The target is a WGR domain-containing protein from a Candidatus Competibacteraceae bacterium, and the sequence used here may be one domain of the full protein. Its binding site centres on an exposed loop bearing a leucine and a tryptophan, flanked by strands and a short helical stretch near the N-terminus. The binder is an antibody Fv. All structures and binding effects described here are computed estimates that only experiments could confirm.

Target sequence: MQSTPHTQPTTMIYAVDTWQHLRWHKDTRYYDAQLHQDLWGQWVLTCAWGRRNSKLGQVRHTPCETYQQGLDLLQATIKRRKQRGYVLVES

Starting design: VH: QVQLVQSGAEVRKPGASVKVSCKASGDSFRNHAYSWVRQAPGQGLEWMGSILRALGLTAYAQKFQGRVTITADESTSTAYMELSSLRSEDTAIYYCARYEKSLGGFDSWGKGTLVTVSS VL: DIQMTQSPSTLSASIGDRVTITCRASEGISNSLAWYQQKPGKAPKLLIYKASNLQSGAPSRFSGSGSGTDFTLTISSLQPDDFATYYCQQFYTDISTFGGGTKLEIK

Co-folded model of the target and the binder:
């Protein structure tokens, strides 16, 4: 199980070292989750999923008010992927 | 307290290109998004695009995609906007502005650069 | 791109009036909205950020409200210095957009 940094100072404008990028596989399926900042410094959880050898897939962007909200959402995502039998392949 | 000093007025013919500069004084240039906003005579503000050097991100309004190129030189703390294939409708004042994340808006603006395209 | 619709486009008012200007987003933008004041021949000036926070140095008669899609800028008692054009702007996605502006004129 991948562990993520516990805290991020809220006064940092762009804290690239604290961004998270996780990828899971299950059979031919993938799930990708990235906690990152956009151009305006807003925290965003971006999830993408589909089949690995397909151009078809889904993407969801979830803006987060704080880094901690993003971490909470990411932790819930990690739990759900594990529960559904996905295996973490990149972190 | 950031000053944004823009290059001087420009006159161009239709079909040409123009490149406007915006020099920022003071703090961490790479960690702020610098934006270009234009205003045609008697019209409203149009966001053209922005650049953030710290993340290597550039974004453009759909209207200007393919004609505008926004760049930045970190060593001189200068942002640039180049607009190609000019037409008379591009006559406008071009502002640069700095985004302040702690506020969530453009807190510093240049005085604007008048670009005139004679048709 | 998210469309920002301001209304009215022009507003005539008298000194002392309570003035309300609205901005509507084509989709939810949370509180990622700023208001600017612009006077003729001048660059815009940040007035309100994150929908409801008054910028340092701005008069307390200005206030902002709203979240989601509907936002309001209010001037509680109009002063001579307030005759200007007002713009909203969203920062919800990387592609930012301005509203069309509201010109506030002396009646």
């Amino acid at each position: 199980m991948q562990s993520t940094p516990h805290t991020q100072p809220t006064t940092m404008i762009y804290a690239v070292d604290t961004w998270q990028h996780l990828r899971w596989h299950k059979d031919t399926r993938y799930y990708d989750a990235q906690l990152h900042q956009d151009l305006w410094g807003q925290w965003v959880l971006t999830c993408a999923w589909g089949r690995r050898n397909s151009k078809l897939g889904q993407v969801r962007h979830t803006p987060c008010e704080t880094y901690q909200q993003g971490l909470d959402l990411l932790q819930a995502t990690i739990k759900r992927r594990k529960q559904r039998g996905y295996v973490l392949v990149e972190s | 307290q950031v000053q944004l000093v823009q290059s001087g007025a420009e006159v161009r013919k239709p079909g040409a290109s123009v490149k406007v500069s915006c020099k920022a004084s003071g703090d961490s240039f790479r960690n702020h998004a610098y934006s270009w906003v234009r205003q045609a005579p008697g019209q409203g503000l149009e966001w053209m695009g922005s650049i953030l050097r710290a993340l290597g991100l550039t974004a453009y309004a759909q209207k200007f995609q393919g004609r505008v190129t926004i760049t930045a030189d970190e060593s001189t703390s200068t942002a640039y906007m180049e607009l190609s294939s000019l037409r008379s409708e591009d006559t406008a004042i071009y502002y640069c502005a700095r985004y302040e994340k702690s506020l969530g808006g453009f807190d510093s603006w240049g005085k604007g650069t008048l670009v005139t395209v004679s048709s | 791109d998210i469309q920002m619709t301001q209304s009215p486009s022009t507003l005539s008012a008298s000194i002392g009036d309570r003035v309300t200007i609205t901005c509507r987003a084509s989709e939810g933008i949370s509180n990622s909205l700023a208001w600017y004041q612009q006077k003729p021949g001048k660059a815009p000036k940040l007035l309100i950020y994150k929908a409801s926070n008054l910028q340092s140095g701005a008069p307390s008669r200005f206030s902002g409200s709203g979240s989601g899609t509907d936002f309001t800028l209010t001037i509680s008692s109009l002063q001579p210095d307030d005759f200007a054009t007002y713009y909203c702007q969203q920062f919800y996605t990387d592609i930012s957009t301005f509203g069309g502006g509201t010109k506030l004129e002396i009646k």

Antibody residues are marked HC (heavy chain) or LC (light chain) and numbered sequentially along each chain, while unmarked residues belong to the target. In the starting model, W40 is surrounded by side chains from both antibody chains, and CDR-H2 covers L39, Y14 and W19.

The first candidate combines HC S50I in CDR-H2 with HC F106M in CDR-H3. The serine lies against L39 and W40, and the phenylalanine also touches W40. Predicted affinity is far lower, so the starting sequence remains the working design. No reliable binding mode emerges from which to read contacts. A branched isoleucine may crowd the target loop, or the tryptophan may need its aromatic partner.

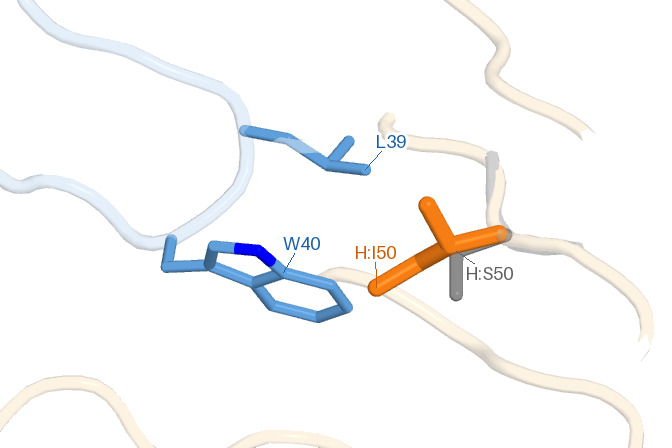
HC S50I is overlaid on the starting pose near L39 and W40, with the old side chain in gray, the new one in orange and target residues in blue. Dashes in these pictures mark polar contacts in a single prediction; some don't hold up in repeat predictions, and the text doesn't count them.

The second candidate carries HC A33L in CDR-H1 and HC F106N, replacing two side chains that touch W40. It underperforms in silico, and its placement on the target is again uncertain. Leucine may not fit the space left by alanine, and a polar amide is probably a poor substitute for a phenyl ring beside the indole.

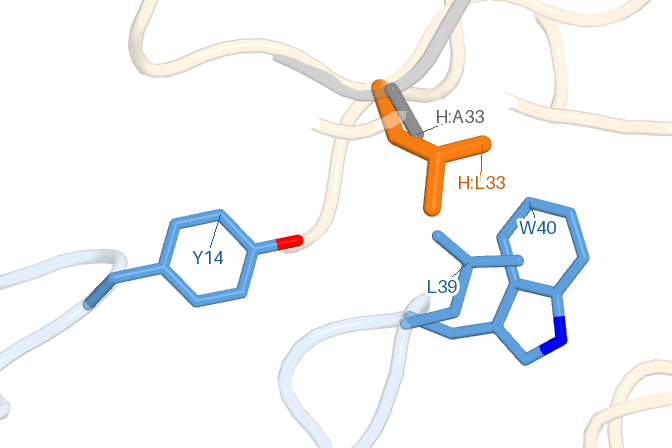
HC A33L is overlaid on the starting pose with Y14, L39 and W40.

The third candidate introduces HC K101F in CDR-H3 and LC T93Y in CDR-L3. The lysine rests against I13 and G41, while the threonine's backbone hydrogen-bonds to W40. The predicted effect is positive, and both mutations enter the working design. In a shifted pose, HC F101 meets I13, Y14 and W40, and LC Y93 covers V44, H61 and P63 while its backbone bonds to D38. Neighbouring LC Y92 gains contacts along Q42, W43 and V44, although HC A33 leaves W40 and HC L52 leaves L39. Both rings plausibly bury more nonpolar surface around the central loop, but their contributions cannot be separated.

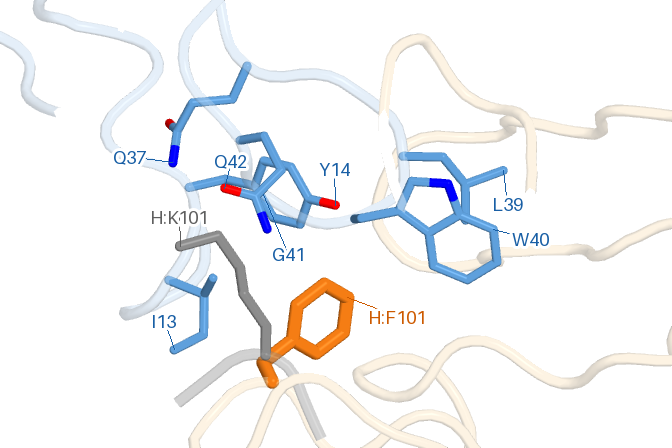
HC K101F is shown with I13, Y14 and the target loop around W40.

In the fourth candidate, HC G56S alters a CDR-H2 glycine with no consistent target contact, and LC G28V alters a CDR-L1 glycine that grazes P63. Predicted affinity is essentially unchanged, and neither is kept. The valine now sits against P63, the serine stays out of contact, and HC F101 picks up G41. Such a small addition at the rim apparently matters little.

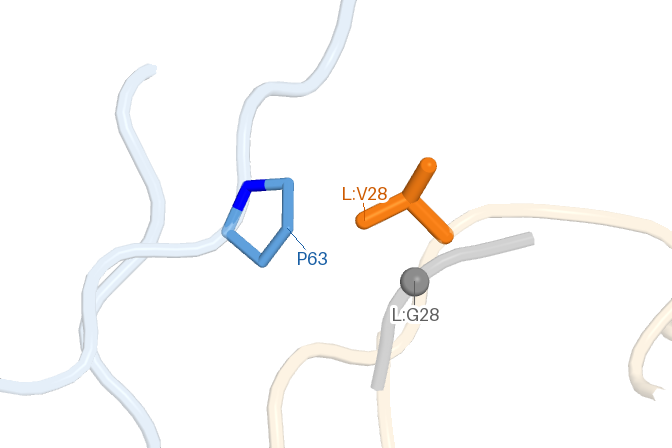
LC G28V is shown beside P63.

The fifth candidate pairs HC Y99N in CDR-H3 with LC S96I in CDR-L3. Both original residues touch W40, and the tyrosine also hydrogen-bonds to its backbone. The calculation favors neither version, so the working design stands. Asparagine preserves the hydrogen bond, and both new side chains touch W40. The pose adjusts, gaining a bond from LC N31 to E65 but losing, among others, the contact of HC W47 with W40. These exchanges may roughly cancel.

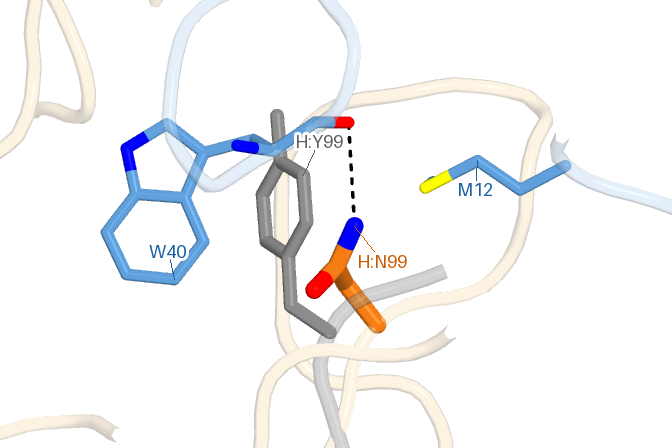
HC Y99N is shown near M12 and W40, with the earlier binder overlaid on the new pose.

HC A54N and LC S96F make up the sixth candidate. The alanine, in CDR-H2, only brushes T11, whereas the serine borders W40. This combination is strongly disfavored by the calculation, which finds no dependable pose. Since isoleucine is tolerated at LC 96 in the preceding candidate, a larger, rigid ring may take space that W40 needs, though the asparagine cannot be excluded as a cause.

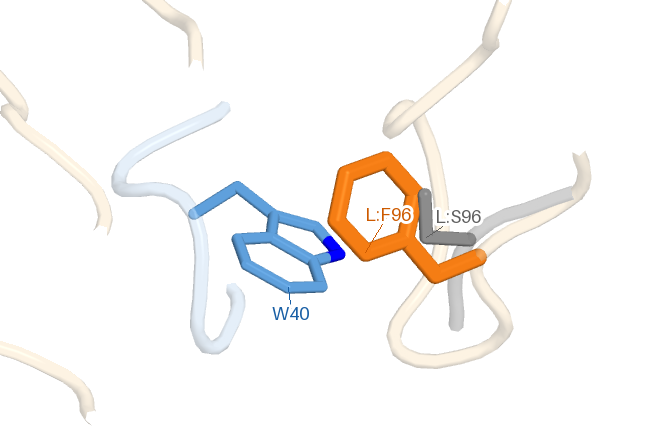
LC S96F is overlaid on the working design's pose beside W40.

The seventh candidate applies HC Y99T and, in CDR-L3, LC F91W, changing two aromatic neighbours of W40. The predicted effect is neutral, and the pair is set aside. Threonine scarcely reaches W40 and loses the hydrogen bond to its backbone, while the new tryptophan touches both W40 and Q42. As the pose shifts, LC Y92 gains hydrogen bonds to Q42 and H61, and HC F101 withdraws from Y14 and W40. Light-chain gains may offset heavy-chain losses.

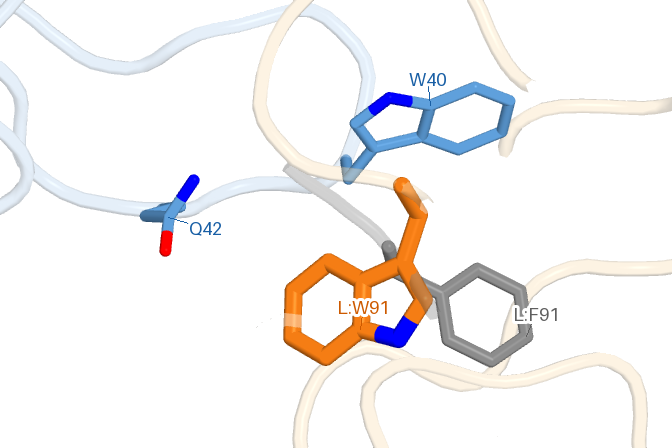
LC F91W is shown with W40 and Q42.

The eighth candidate places rings in CDR-H1 and CDR-L1 through HC N31Y and LC G28F, where the old residues make glancing contact with T11 and P63, respectively. It performs about as well as the working design in silico and is not adopted. The tyrosine lies against T10 and the phenylalanine against P63, but LC Y92 loses its bond to the W43 backbone. At these edge positions the rings may stay too exposed to add much.

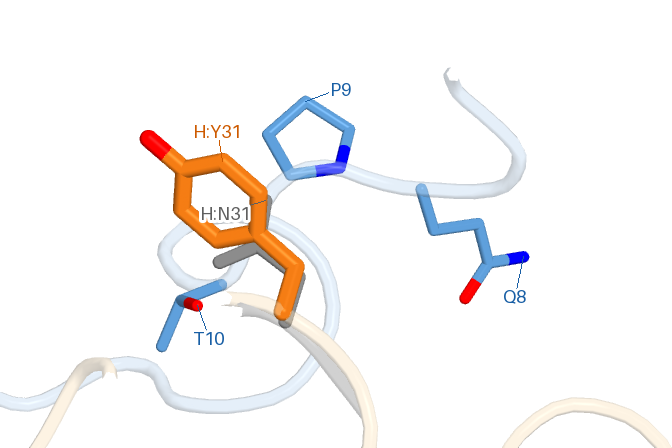
HC N31Y is shown near Q8, P9 and T10, with the earlier binder overlaid on the new pose.

The ninth candidate contains HC A54F and, in CDR-L1, LC N31Y. The alanine is just within reach of T11, and the asparagine has no stable partner on the target. Predicted affinity is higher, and this becomes the working design. HC F54 settles against T10 and Y14, and HC F101 adds a contact with G41, whereas LC Y31 makes no persistent contact. The geometry suggests that covering Y14 with another ring is the useful change, although the two mutations are not tested apart.

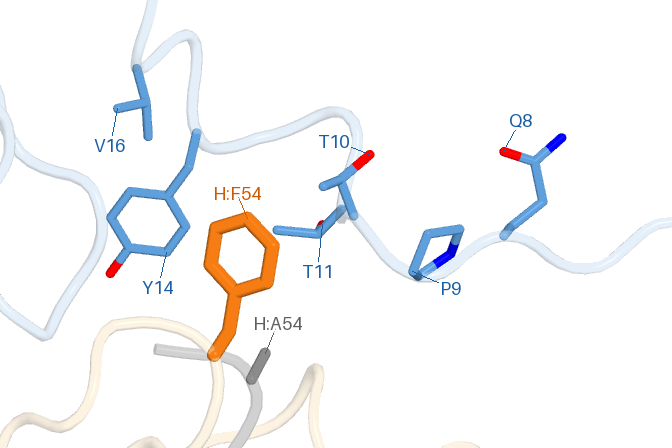
HC A54F is shown with Q8, P9, T10, T11, Y14 and V16.

For the tenth candidate, HC S50I is joined to LC F91W. In the working design the serine touches L39 and the phenylalanine touches W40. The pair is computed to be highly unfavorable, and no trustworthy pose results. LC F91W is tolerated in the seventh candidate, while both candidates with HC S50I suffer large predicted losses. This points to the isoleucine, probably because there is little room beneath L39.

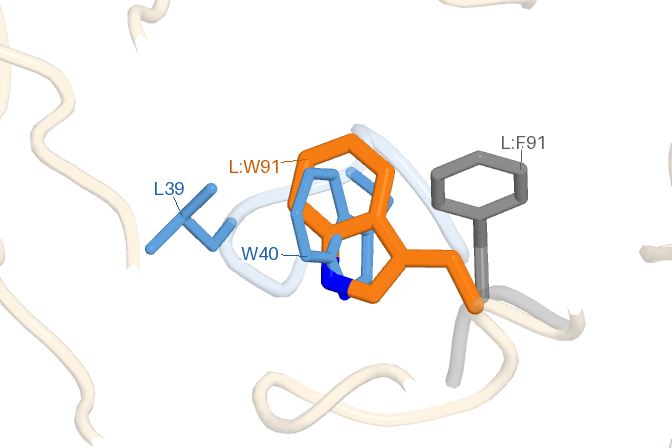
LC F91W is overlaid on the working design's pose near L39 and W40.

The eleventh candidate shortens two CDR-H2 side chains with HC L52A and HC F54G. Both original residues contact Y14, and the phenylalanine also covers T10. The predicted effect is negative. Alanine still reaches Y14, but glycine hardly does and loses T10. Elsewhere, LC Y93 gains H36 and LC Y92 releases Q42. The result supports a role for the ring at HC 54, though the smaller alanine or a more flexible loop could contribute.

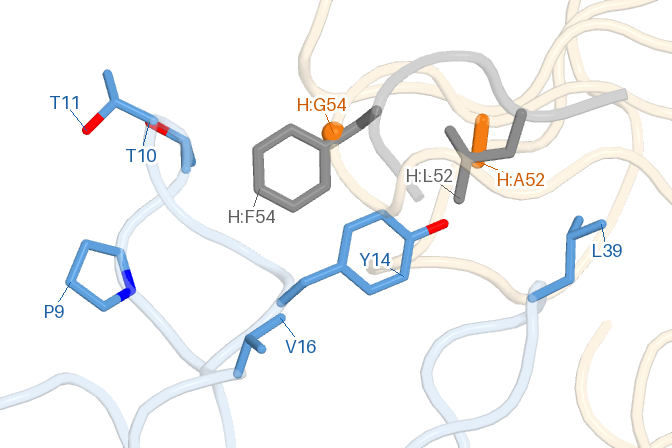
HC F54G and HC L52A are shown with target residues including T10, Y14 and L39.

The twelfth candidate exchanges polarity through HC L52N and HC Y99F. The leucine rests on Y14, and the tyrosine both touches W40 and bonds to its backbone. Predicted affinity stays level, leaving the working design as it is. HC N52 hydrogen-bonds to Y14 and the L39 backbone and lies against L39. HC F99 keeps its contact with W40 but, lacking a hydroxyl, loses the bond. The two changes may compensate, or each may be nearly neutral.

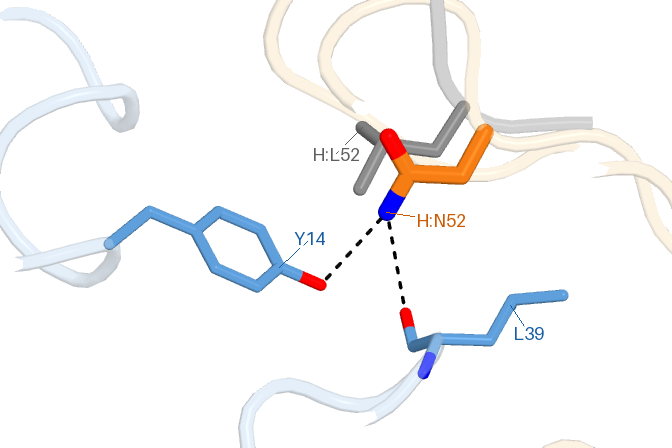
HC L52N is shown with Y14 and L39.

The thirteenth candidate alters adjacent CDR-L3 residues with LC F91W and LC Y92M. The phenylalanine contacts W40, while the tyrosine touches Q42 and P63 and bonds to the C64 backbone. The pair is computed to be neutral and is not retained. Tryptophan maintains contact with W40 and bonds to Q42 through its backbone, and methionine still spans Q42 and P63. HC Y99 loses its bond to W40 and HC F106 its contact, while HC N31 gains a bond to T10. Both CDR-L3 positions seem to accept another large side chain that covers the same surface.

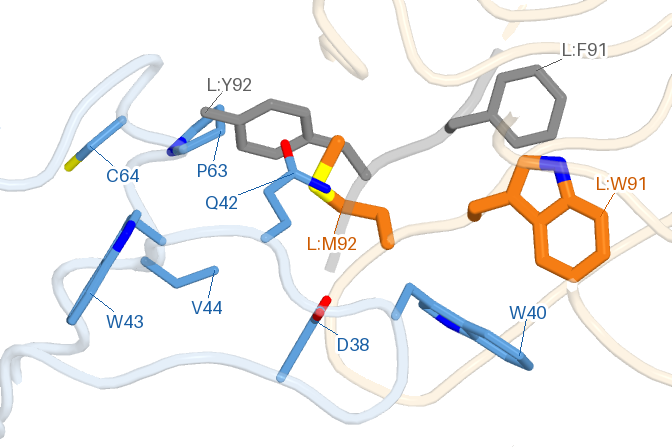
LC Y92M and LC F91W are shown with target residues including W40, Q42, P63 and C64.

In the fourteenth candidate, HC Y99R and HC F106Y replace two CDR-H3 rings that flank W40, including the one bonded to its backbone. It underperforms in silico by a wide margin. Both new residues still touch W40, but that bond disappears and the pose moves, separating HC F101 from I13 and Y14, and HC S50 from L39. New contacts from LC Y93 to D38 and W40 evidently do not compensate. Because asparagine, threonine and phenylalanine at HC 99 all occur in neutral candidates, the likelier cause is burial of a bulky charge, an extra hydroxyl at HC 106, or both.

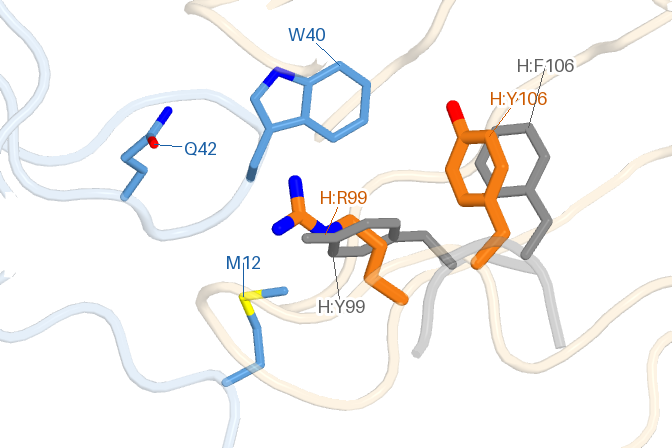
HC Y99R and HC F106Y are shown with M12, W40 and Q42.

The fifteenth candidate carries LC F91L and LC S96D, at two positions that line the light-chain side of W40. The calculation disfavors it. Leucine and aspartate both remain against W40, and HC L52 regains L39, but HC W47 loses W40 and HC S50 loses L39. A carboxylate is probably costly to desolvate beside the indole, and leucine may enclose it less well than an aromatic ring.

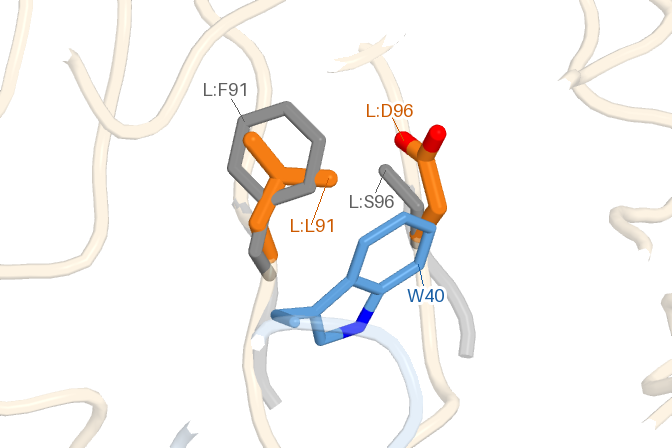
LC F91L and LC S96D are shown around W40, with the earlier binder overlaid on the new pose.

The sixteenth candidate couples HC L52N with LC S32N in CDR-L1. The leucine contacts Y14, and the serine hydrogen-bonds to Q42. This candidate outperforms the working design in silico, and both mutations are kept. HC N52 again bonds to Y14 and the L39 backbone, while LC N32 retains the bond to Q42 and also packs against it. CDR-H1 gains contacts with T7 and P9, though LC Y92 no longer rests on Q42, nor LC D94 on D38. The difference from the twelfth candidate could reflect retention of the HC Y99 hydroxyl, a closer fit at Q42, or both.

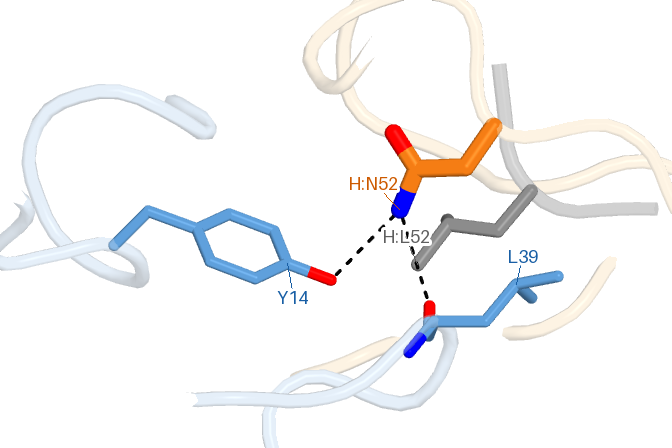
HC L52N is shown beside Y14 and L39.

The sixteenth candidate is the best design overall, carrying HC L52N, HC A54F, HC K101F, LC N31Y, LC S32N and LC T93Y. Its predicted affinity is far higher than that of the starting design, although the interface is modelled with only moderate confidence.

Final design: VH: QVQLVQSGAEVRKPGASVKVSCKASGDSFRNHAYSWVRQAPGQGLEWMGSINRFLGLTAYAQKFQGRVTITADESTSTAYMELSSLRSEDTAIYYCARYEFSLGGFDSWGKGTLVTVSS VL: DIQMTQSPSTLSASIGDRVTITCRASEGISYNLAWYQQKPGKAPKLLIYKASNLQSGAPSRFSGSGSGTDFTLTISSLQPDDFATYYCQQFYYDISTFGGGTKLEIK

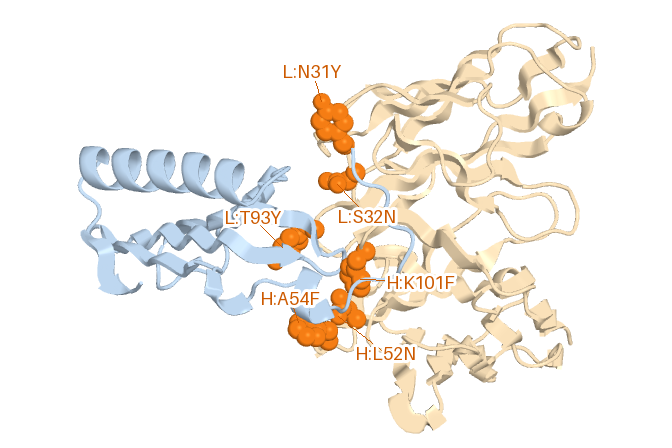
The final complex is shown with the target in pale blue, the binder in pale orange and side chains that differ from the start as orange spheres.

Taken together, the predictions favor a binder that holds W40 in an uncharged, largely aromatic pocket, formed here by HC W47, HC Y99, HC F106 and LC F91, with small serines at HC 50 and LC 96. Around it, they favor rings at HC 54 and HC 101 to cover T10, I13 and Y14, and at LC 93 to cover V44 and H61. Neutral amides at HC 52 and LC 32 suit the polar groups of Y14, the L39 backbone and Q42. Because the mutations come in pairs, these individual preferences remain inferences, especially for LC Y31, which touches E65 in the final model but has no steady contact when introduced.

Some variation appears tolerated at HC 99, LC 91 and LC 92, and extra bulk at LC 28 or HC 31 brings no evident predicted gain. The calculations argue against a branched side chain at HC 50, a large ring at LC 96, replacement of HC F106, removal of the ring at HC 54, and charge of either sign in the pocket that holds W40.